Designing a minibinder for a putative autolysin regulatory protein

The target is a putative autolysin regulatory protein from Lactobacillaceae, or possibly one domain of it: MSGLDNQMDSLFPQIDKDKTVENCKHFLGSVFPRMLRISGLTSANYDAMIADLKSPTMDGMPKSPTTLNNADTTIVRRAYAQQIVKRTVEAIGRCNNVGKELLSMRYLDNYTDTMCYMSIGYSRSHYFDHIKPGALLQFADAYLLDDLHIYKSDSNQTQSGL

The starting binder: NDGRMTPEEFLEALKELLLAFAEQFGATDRMKAALPEIEKPGATADFKKKARKLIRLIGEFAAEFGSPALERAFEFAKAKMEEMAKKA

The predicted pose of the binder on its target:
Amino acid sequence: MSGLDNQMDSLFPQIDKDKTVENCKHFLGSVFPRMLRISGLTSANYDAMIADLKSPTMDGMPKSPTTLNNADTTIVRRAYAQQIVKRTVEAIGRCNNVGKELLSMRYLDNYTDTMCYMSIGYSRSHYFDHIKPGALLQFADAYLLDDLHIYKSDSNQTQSGL
Amino acid sequence: NDGRMTPEEFLEALKELLLAFAEQFGATDRMKAALPEIEKPGATADFKKKARKLIRLIGEFAAEFGSPALERAFEFAKAKMEEMAKKA
């Protein structure tokens, strides 16, 4: 009994939910839009990626640039930004139905939070207290390029200077 | 009660959308002039009539400013009001 619990705690440490939610909001609200701009994706390419969100057969990342063969930081940054955009869209697509709808509206289509909770039919307080935090935690679980969780064991109140 | 939106909360959300878009497009004075006429005690007390008037204002702003966000808000608010009207 205790051996299995210890293994689960080692692999899945306790999450600081509030800090994780804040980190996800920062990522989706600030990092993602900047990565989308850096990515060089056209509106058509981005719209196609979002349309594939509704298809379970999305076949991975967009085709890599044909001439990525040097240390040019601009080309590397663009390729990395495209990966972030793709994995973000995929992670939103793996949330439950409510979370997928909410995060797609809020962060992919840039609806306001008010329009989001009107769409899914929840009060403002229930949306902010429960629905949106729950969707953001599901997003963190599904996001593959980085661990967006903040763990209680690693959580400290002091922000690093960096 | 599962935290579902009430009709009164729906009206407040519509007003918030109108004010936010009015501010974005420099039409705040027009919106502030229009809201008291909709909310007058003698003008209408019916939820459906108030919602319809607010949605009409969103549609007028959408037509005037051509914003995709206003167009989405208008179509969404209209569909949602129709859903709530069927439940009443």
């Amino acid at each position: 009994m205790s051996g299995l619990d210890n293994q689960m705690d080692s692999l899945f440490p306790q999450i600081d939910k509030d800090k994780t939610v804040e980190n996800c909001k920062h990522f989706l609200g600030s990092v993602f839009p900047r990565m989308l701009r850096i990515s060089g994706l056209t509106s058509a390419n981005y719209d196609a990626m979002i349309a594939d969100l509704k298809s379970p057969t999305m076949d991975g990342m967009p085709k890599s640039p044909t001439t990525l063969n040097n240390a040019d930081t601009t080309i590397v940054r663009r390729a990395y930004a495209q990966q972030i955009v793709k994995r973000t869209v995929e992670a939103i697509g793996r949330c439950n139905n409510v979370g997928k709808e909410l995060l797609s509206m809020r962060y992919l289509d840039n609806y306001t939070d008010t329009m989001c909770y009107m769409s899914i039919g929840y009060s403002r307080s229930h949306y902010f207290d429960h629905i949106k935090p729950g969707a953001l935690l599901q997003f963190a679980d599904a996001y593959l390029l980085d661990d967006l969780h903040i763990y209680k064991s690693d959580s400290n109140q002091t922000q690093s200077g960096l | 009660n599962d935290g579902r939106m009430t009709p009164e909360e729906f009206l407040e959300a519509l007003k918030e959308l109108l004010l936010a878009f009015a501010e974005q497009f420099g039409a705040t004075d027009r919106m502030k002039a229009a809201l008291p006429e909709i909310e007058k005690p003698g003008a209408t007390a019916d939820f459906k009539k108030k919602a319809r008037k607010l949605i009409r204002l969103i549609g007028e702003f959408a037509a005037e400013f051509g914003s995709p966000a206003l167009e989405r808000a208008f179509e969404f608010a209209k569909a949602k009001m129709e859903e709530m009207a069927k439940k009443a």

Every structure and outcome here is a computed prediction, and no binding was measured.

Round 1. Q: What does D2->E/R4->Q/A73->L do to the starting binder? A: It is predicted to diminish binding sharply. In the original, the binder's D2 hydrogen-bonds through its backbone to target H126, R4 bonds to the backbone of target I120 and lies against Y122, and A73 grazes target M115. The variant cannot be placed reliably, so the culprit is unclear. The starting design remains the incumbent, the best so far.

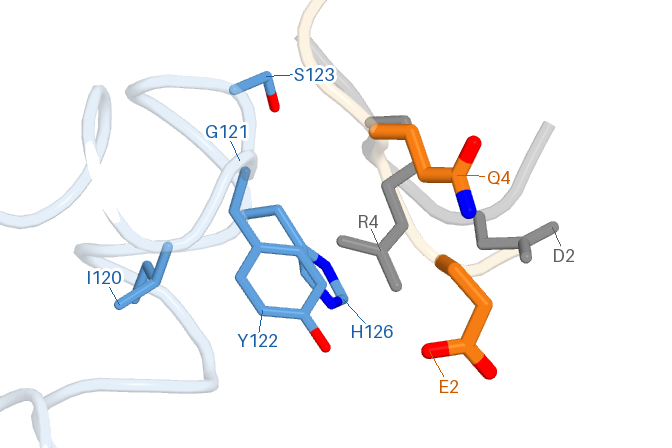
R4->Q and D2->E near target I120, Y122 and H126, with old side chains gray, new ones orange and target residues blue. Here and below, any dashes link polar atoms that lie close in one sampled model; the text goes by what most predictions agree on, which may be fewer bonds.

Round 2. Q: How does F76->L, in the binder's fourth helix, fare? A: It is predicted to boost binding and joins the incumbent. The leucine keeps phenylalanine's contacts with target M118 and S119 and adds Y111, while the binder's K80 now meets M118. A smaller, more flexible hydrophobic side chain may fit this surface better than a ring.

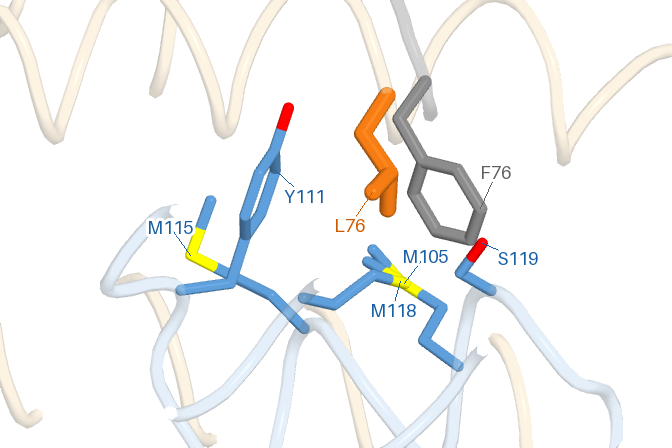
F76->L with target Y111, M115, M118 and S119.

Round 3. Q: What about E16->D in the binder's first helix? A: Predicted binding is essentially unchanged, and E16 stays. The shorter acid keeps a hydrogen bond to target Y117 but loses the salt bridge to R124, which suggests that this charge pair is dispensable.

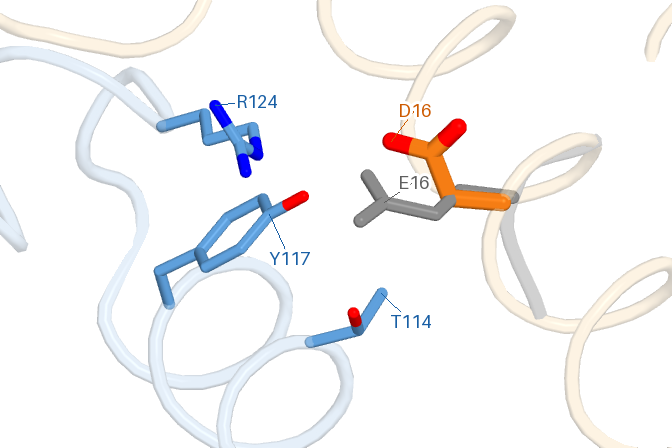
E16->D with target T114, Y117 and R124.

Round 4. Q: What follows from M5->E in the binder's N-terminal loop? A: The mutation is predicted to diminish binding greatly and is discarded. Methionine nestles among target Y117, M118, G121 and Y122. Glutamate retains the backbone hydrogen bond to G121 but rests only against Y122. A charged group is probably a poor match for this largely nonpolar site.

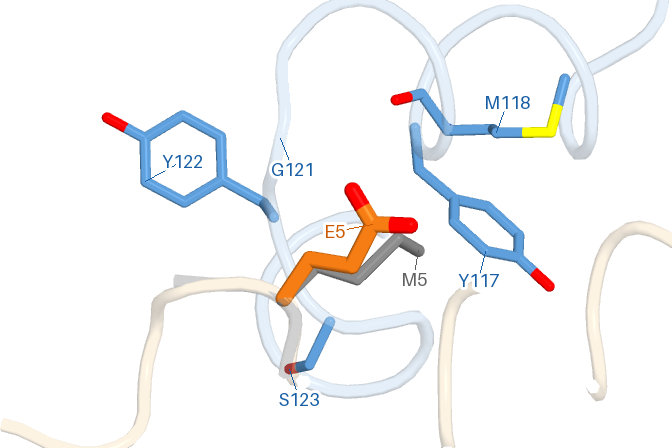
M5->E with target Y117, M118, G121 and Y122.

Round 5. Q: Does D2->Y change anything? A: Predicted binding holds about level, so the incumbent stands. The binder's D2 now only skims target Y122 and H126, and tyrosine only skims H126. The position seems too peripheral for a ring to help.

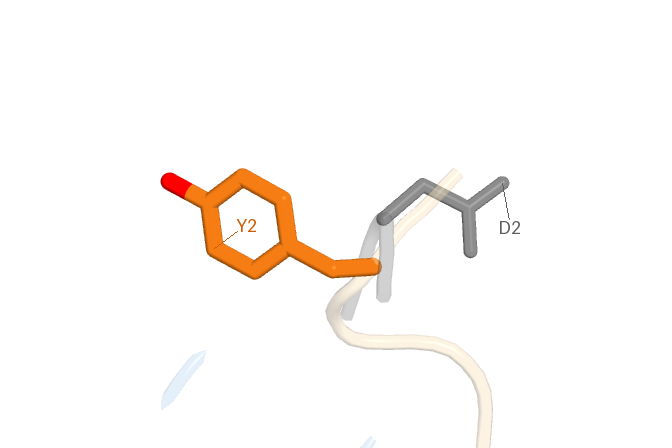
D2->Y, with no target residue near enough to be drawn.

Round 6. Q: What is the effect of A69->L in the binder's fourth helix? A: This mutation is predicted to boost binding and is carried forward. Alanine hardly reaches target M115, whereas leucine sits firmly against it, and the binder's L76 also gains contact with M115. The extra carbon atoms probably help bury that methionine.

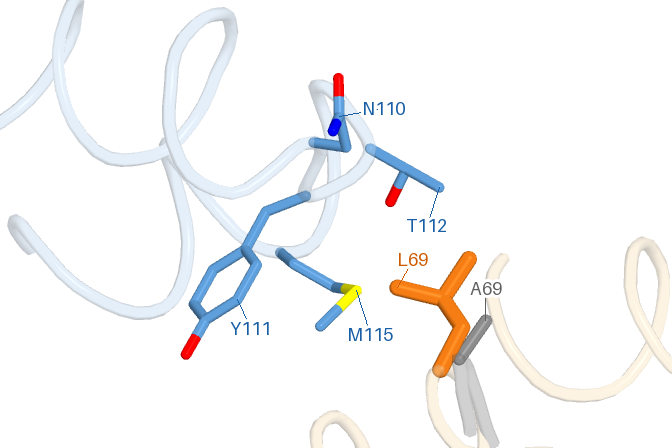
A69->L with target Y111, T112 and M115.

Round 7. Q: How does the binder's first helix respond to L17->Y? A: The swap is predicted to diminish binding severely, so L17 stays. Leucine touches target T114, M115 and M118, in the middle of the interface. With tyrosine, no dependable complex emerges, perhaps because the ring and its hydroxyl need more room than the site offers.

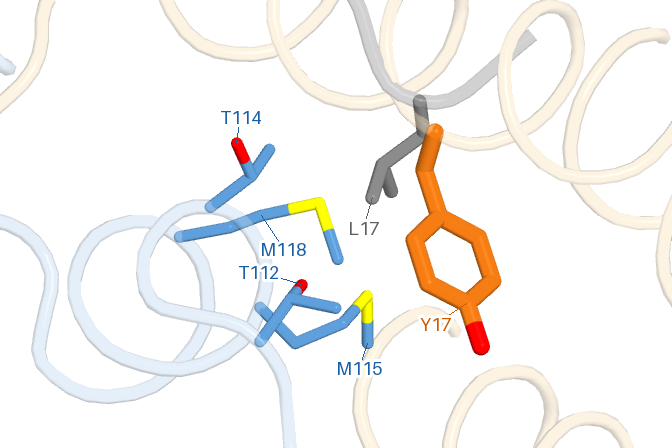
L17->Y with target T114, M115 and M118.

Round 8. Q: What comes of R4->Y/L69->I/A73->L? A: The trio is predicted to diminish binding and is dropped. The binder's Y4 still lies against target Y122 but lacks arginine's hydrogen bond to the I120 backbone. Positions 69 and 73 keep touching target M115. Elsewhere, binder L14 and F21 gain contacts with the target's methionines, while E16 loses its links to Y117 and R124. The lost R4 bond may matter, but no mutation is isolated.

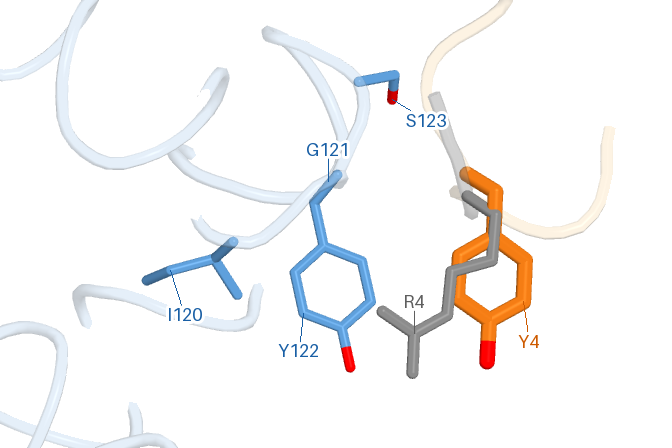
R4->Y with target I120, G121, Y122 and S123.

Round 9. Q: And D2->R/F10->N/L17->I? A: Together they are predicted to diminish binding steeply, and none is kept. The binder's R2 finds no lasting partner, and I17 preserves leucine's contacts. N10 only brushes target M118, which phenylalanine leaned against. Losing that hydrophobic cover is a plausible cause, though the mutations come bundled.

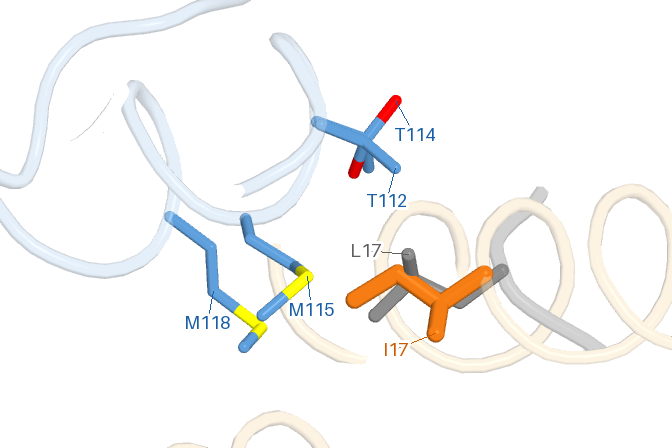
L17->I with target T114, M115 and M118.

Round 10. Q: What happens with F10->E alone? A: It is predicted to diminish binding drastically, and F10 is retained. The binder's ring normally contacts target M118, and the glutamate variant has no trustworthy binding mode. A charge likely suits that nonpolar neighbor badly, and the ring may also support the binder's own fold.

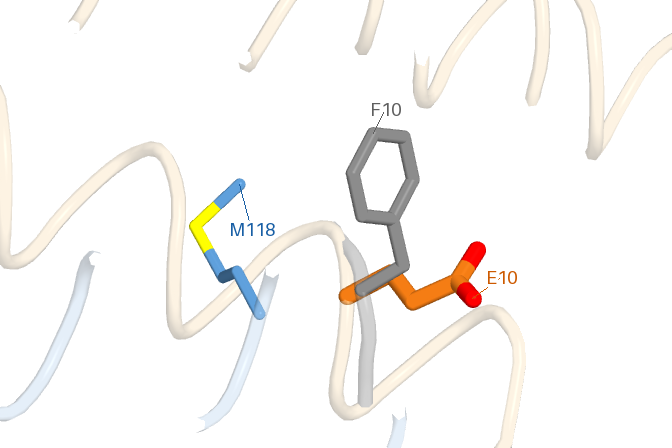
F10->E beside target M118.

Round 11. Q: Where does F10->A/A13->S/L76->F lead? A: The set is predicted to diminish binding heavily, leaving the incumbent in place. Beforehand, the binder's F10, A13 and L76 all touch target M118, and afterward the arrangement is too uncertain to read. Blame cannot be divided, but the set both removes the F10 ring and reverses round 2.

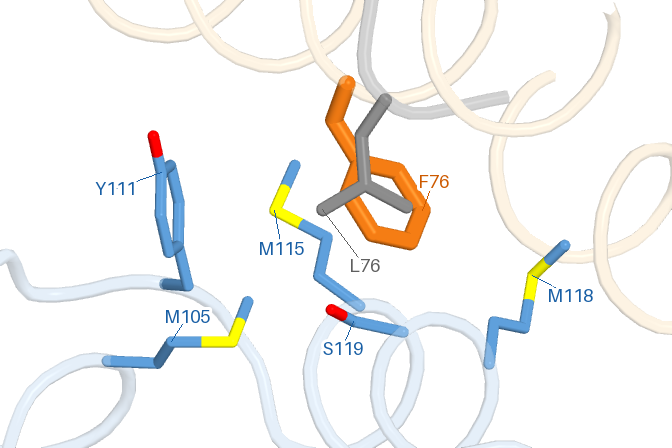
L76->F with target Y111, M115, M118 and S119.

Round 12. Q: What does R72->L do in the binder's fourth helix? A: It leaves predicted binding much as it was and is not adopted. Both side chains rest against target Y111, so arginine's hydrocarbon stem may count for more than its charge.

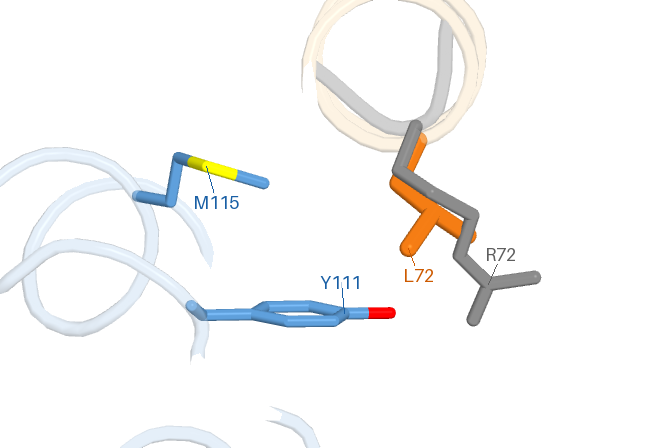
R72->L with target Y111 and M115.

Round 13. Q: How does M5->V compare with the incumbent? A: It is predicted to diminish binding by a wide margin and is set aside. The binder's V5 keeps its contact and backbone bond with target G121 but loses Y117, M118 and Y122. Taken with round 4, this suggests that the site needs both length and nonpolar character.

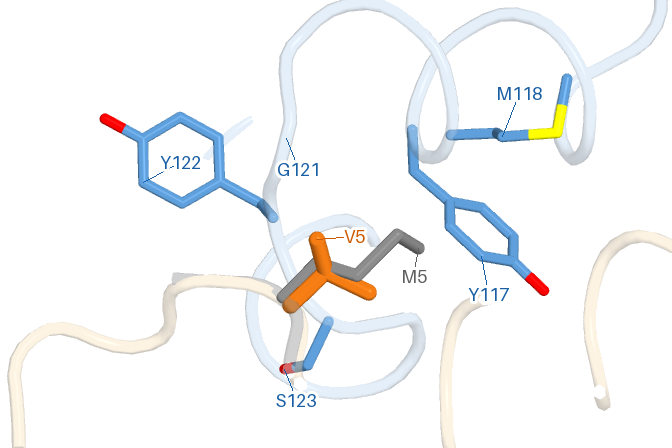
M5->V with target Y117, M118, G121 and Y122.

Round 14. Q: What is the result of A20->E/L70->I/L76->I? A: The combination is predicted to boost binding, and all three mutations enter the incumbent. The binder's A20 had no stable contact, but glutamate hydrogen-bonds to target T112 and T114. Position 70 stays off the interface, and I76 meets the same target residues as leucine. Binder L14 gains contact with target M118, while E16 gives up Y117 and R124. The threonine bonds are an appealing explanation, but E20 is not tested alone.

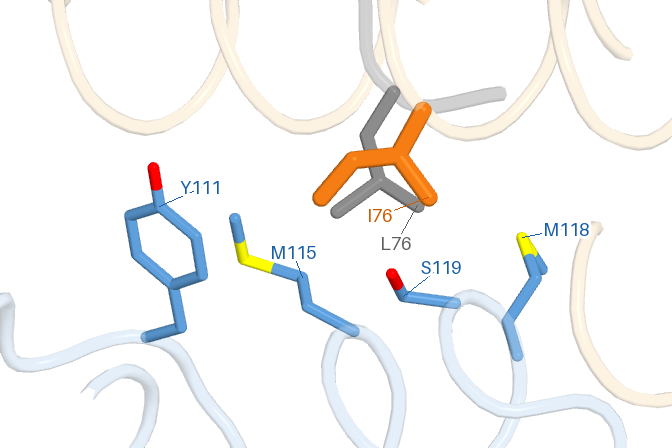
L76->I with target Y111, M115, M118 and S119.

Round 15. Q: How does E9->K/E20->N/R72->F play out? A: These mutations are predicted to diminish binding and are left behind. The binder's K9 makes fuller contact with target S123, but the shorter, neutral N20 loses both threonine bonds. F72 lies against target Y111 without arginine's hydrogen bond. Binder R4 also loses its bond to target I120, although E16 gains bonds to T114 and Y117. This fits a useful role for E20 without proving one.

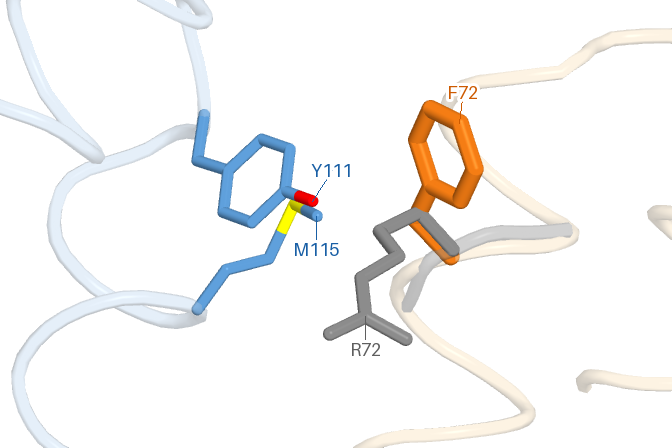
R72->F with target Y111 and M115.

Round 16. Q: What does L69->E bring? A: It is predicted to diminish binding, so leucine stays. The binder's L69 now sits against target Y111 and M115, whereas glutamate only grazes T112 and M115. Binder E20 also loses its bond to T112, and I76 its contact with M118. As in round 6, the site appears to reward hydrophobic bulk.

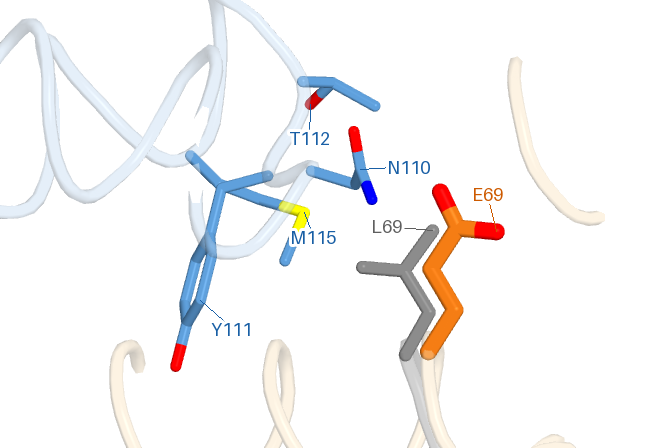
L69->E with target Y111, T112 and M115.

Round 17. Q: What about L17->I by itself? A: Predicted binding scarcely moves, and the incumbent keeps L17. Isoleucine touches the same target residues, T114, M115 and M118, so either aliphatic shape seems to fit. That makes F10->N a stronger suspect for round 9, although the surrounding design has since changed.

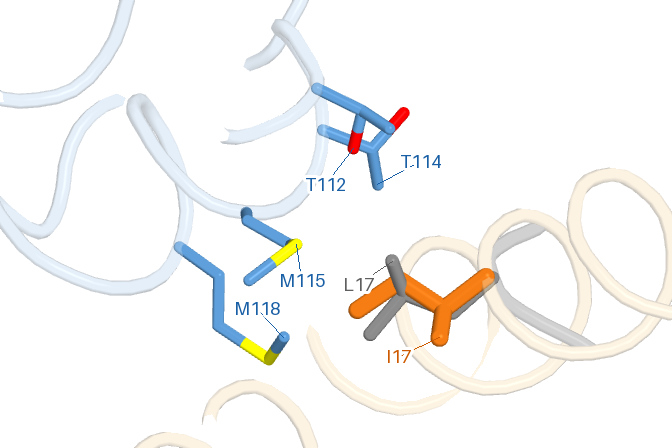
L17->I with target T114, M115 and M118.

The best design overall comes from round 14 and differs from the start by A20->E/A69->L/L70->I/F76->I. Its interface is modelled with confidence, and it is predicted to bind far better than the starting binder.

The final binder: NDGRMTPEEFLEALKELLLEFAEQFGATDRMKAALPEIEKPGATADFKKKARKLIRLIGEFAAEFGSPLIERAFEIAKAKMEEMAKKA

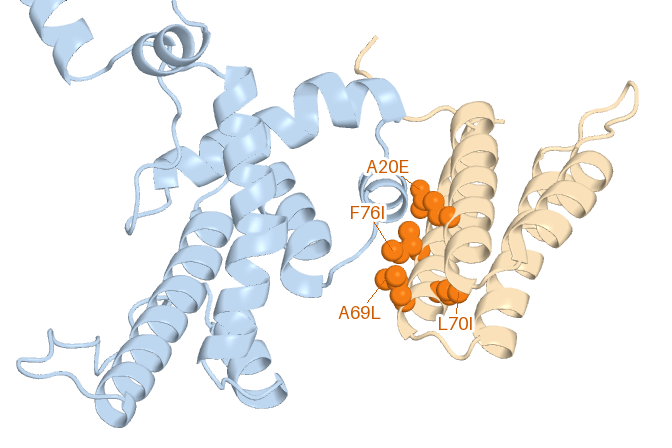
The final complex, with the target pale blue, the binder pale orange and side chains that differ from the start as orange spheres.

For this target, the predictions favor a hydrophobic surface around its M115 and M118. On the binder, that means a long methionine at 5 reaching target Y117, M118 and Y122, phenylalanine at 10, leucine or isoleucine at 17 and 76, and leucine at 69. Binder L14, A73 and K80 complete the patch.

Around the rim, the favored design uses hydrogen bonds: binder G3 and M5 pair backbones with target S123 and G121, R4 bonds to the I120 backbone, and E20 reaches T112 and T114. The case for R4 and E20 rests on combined mutations. Binder positions 2, 16 and 72 each tolerate the one substitution tried alone.

The predictions argue against glutamate at binder positions 5, 10 or 69, a short valine at 5, and aromatic rings where aliphatic chains fit better, namely tyrosine at 17 and phenylalanine at 76.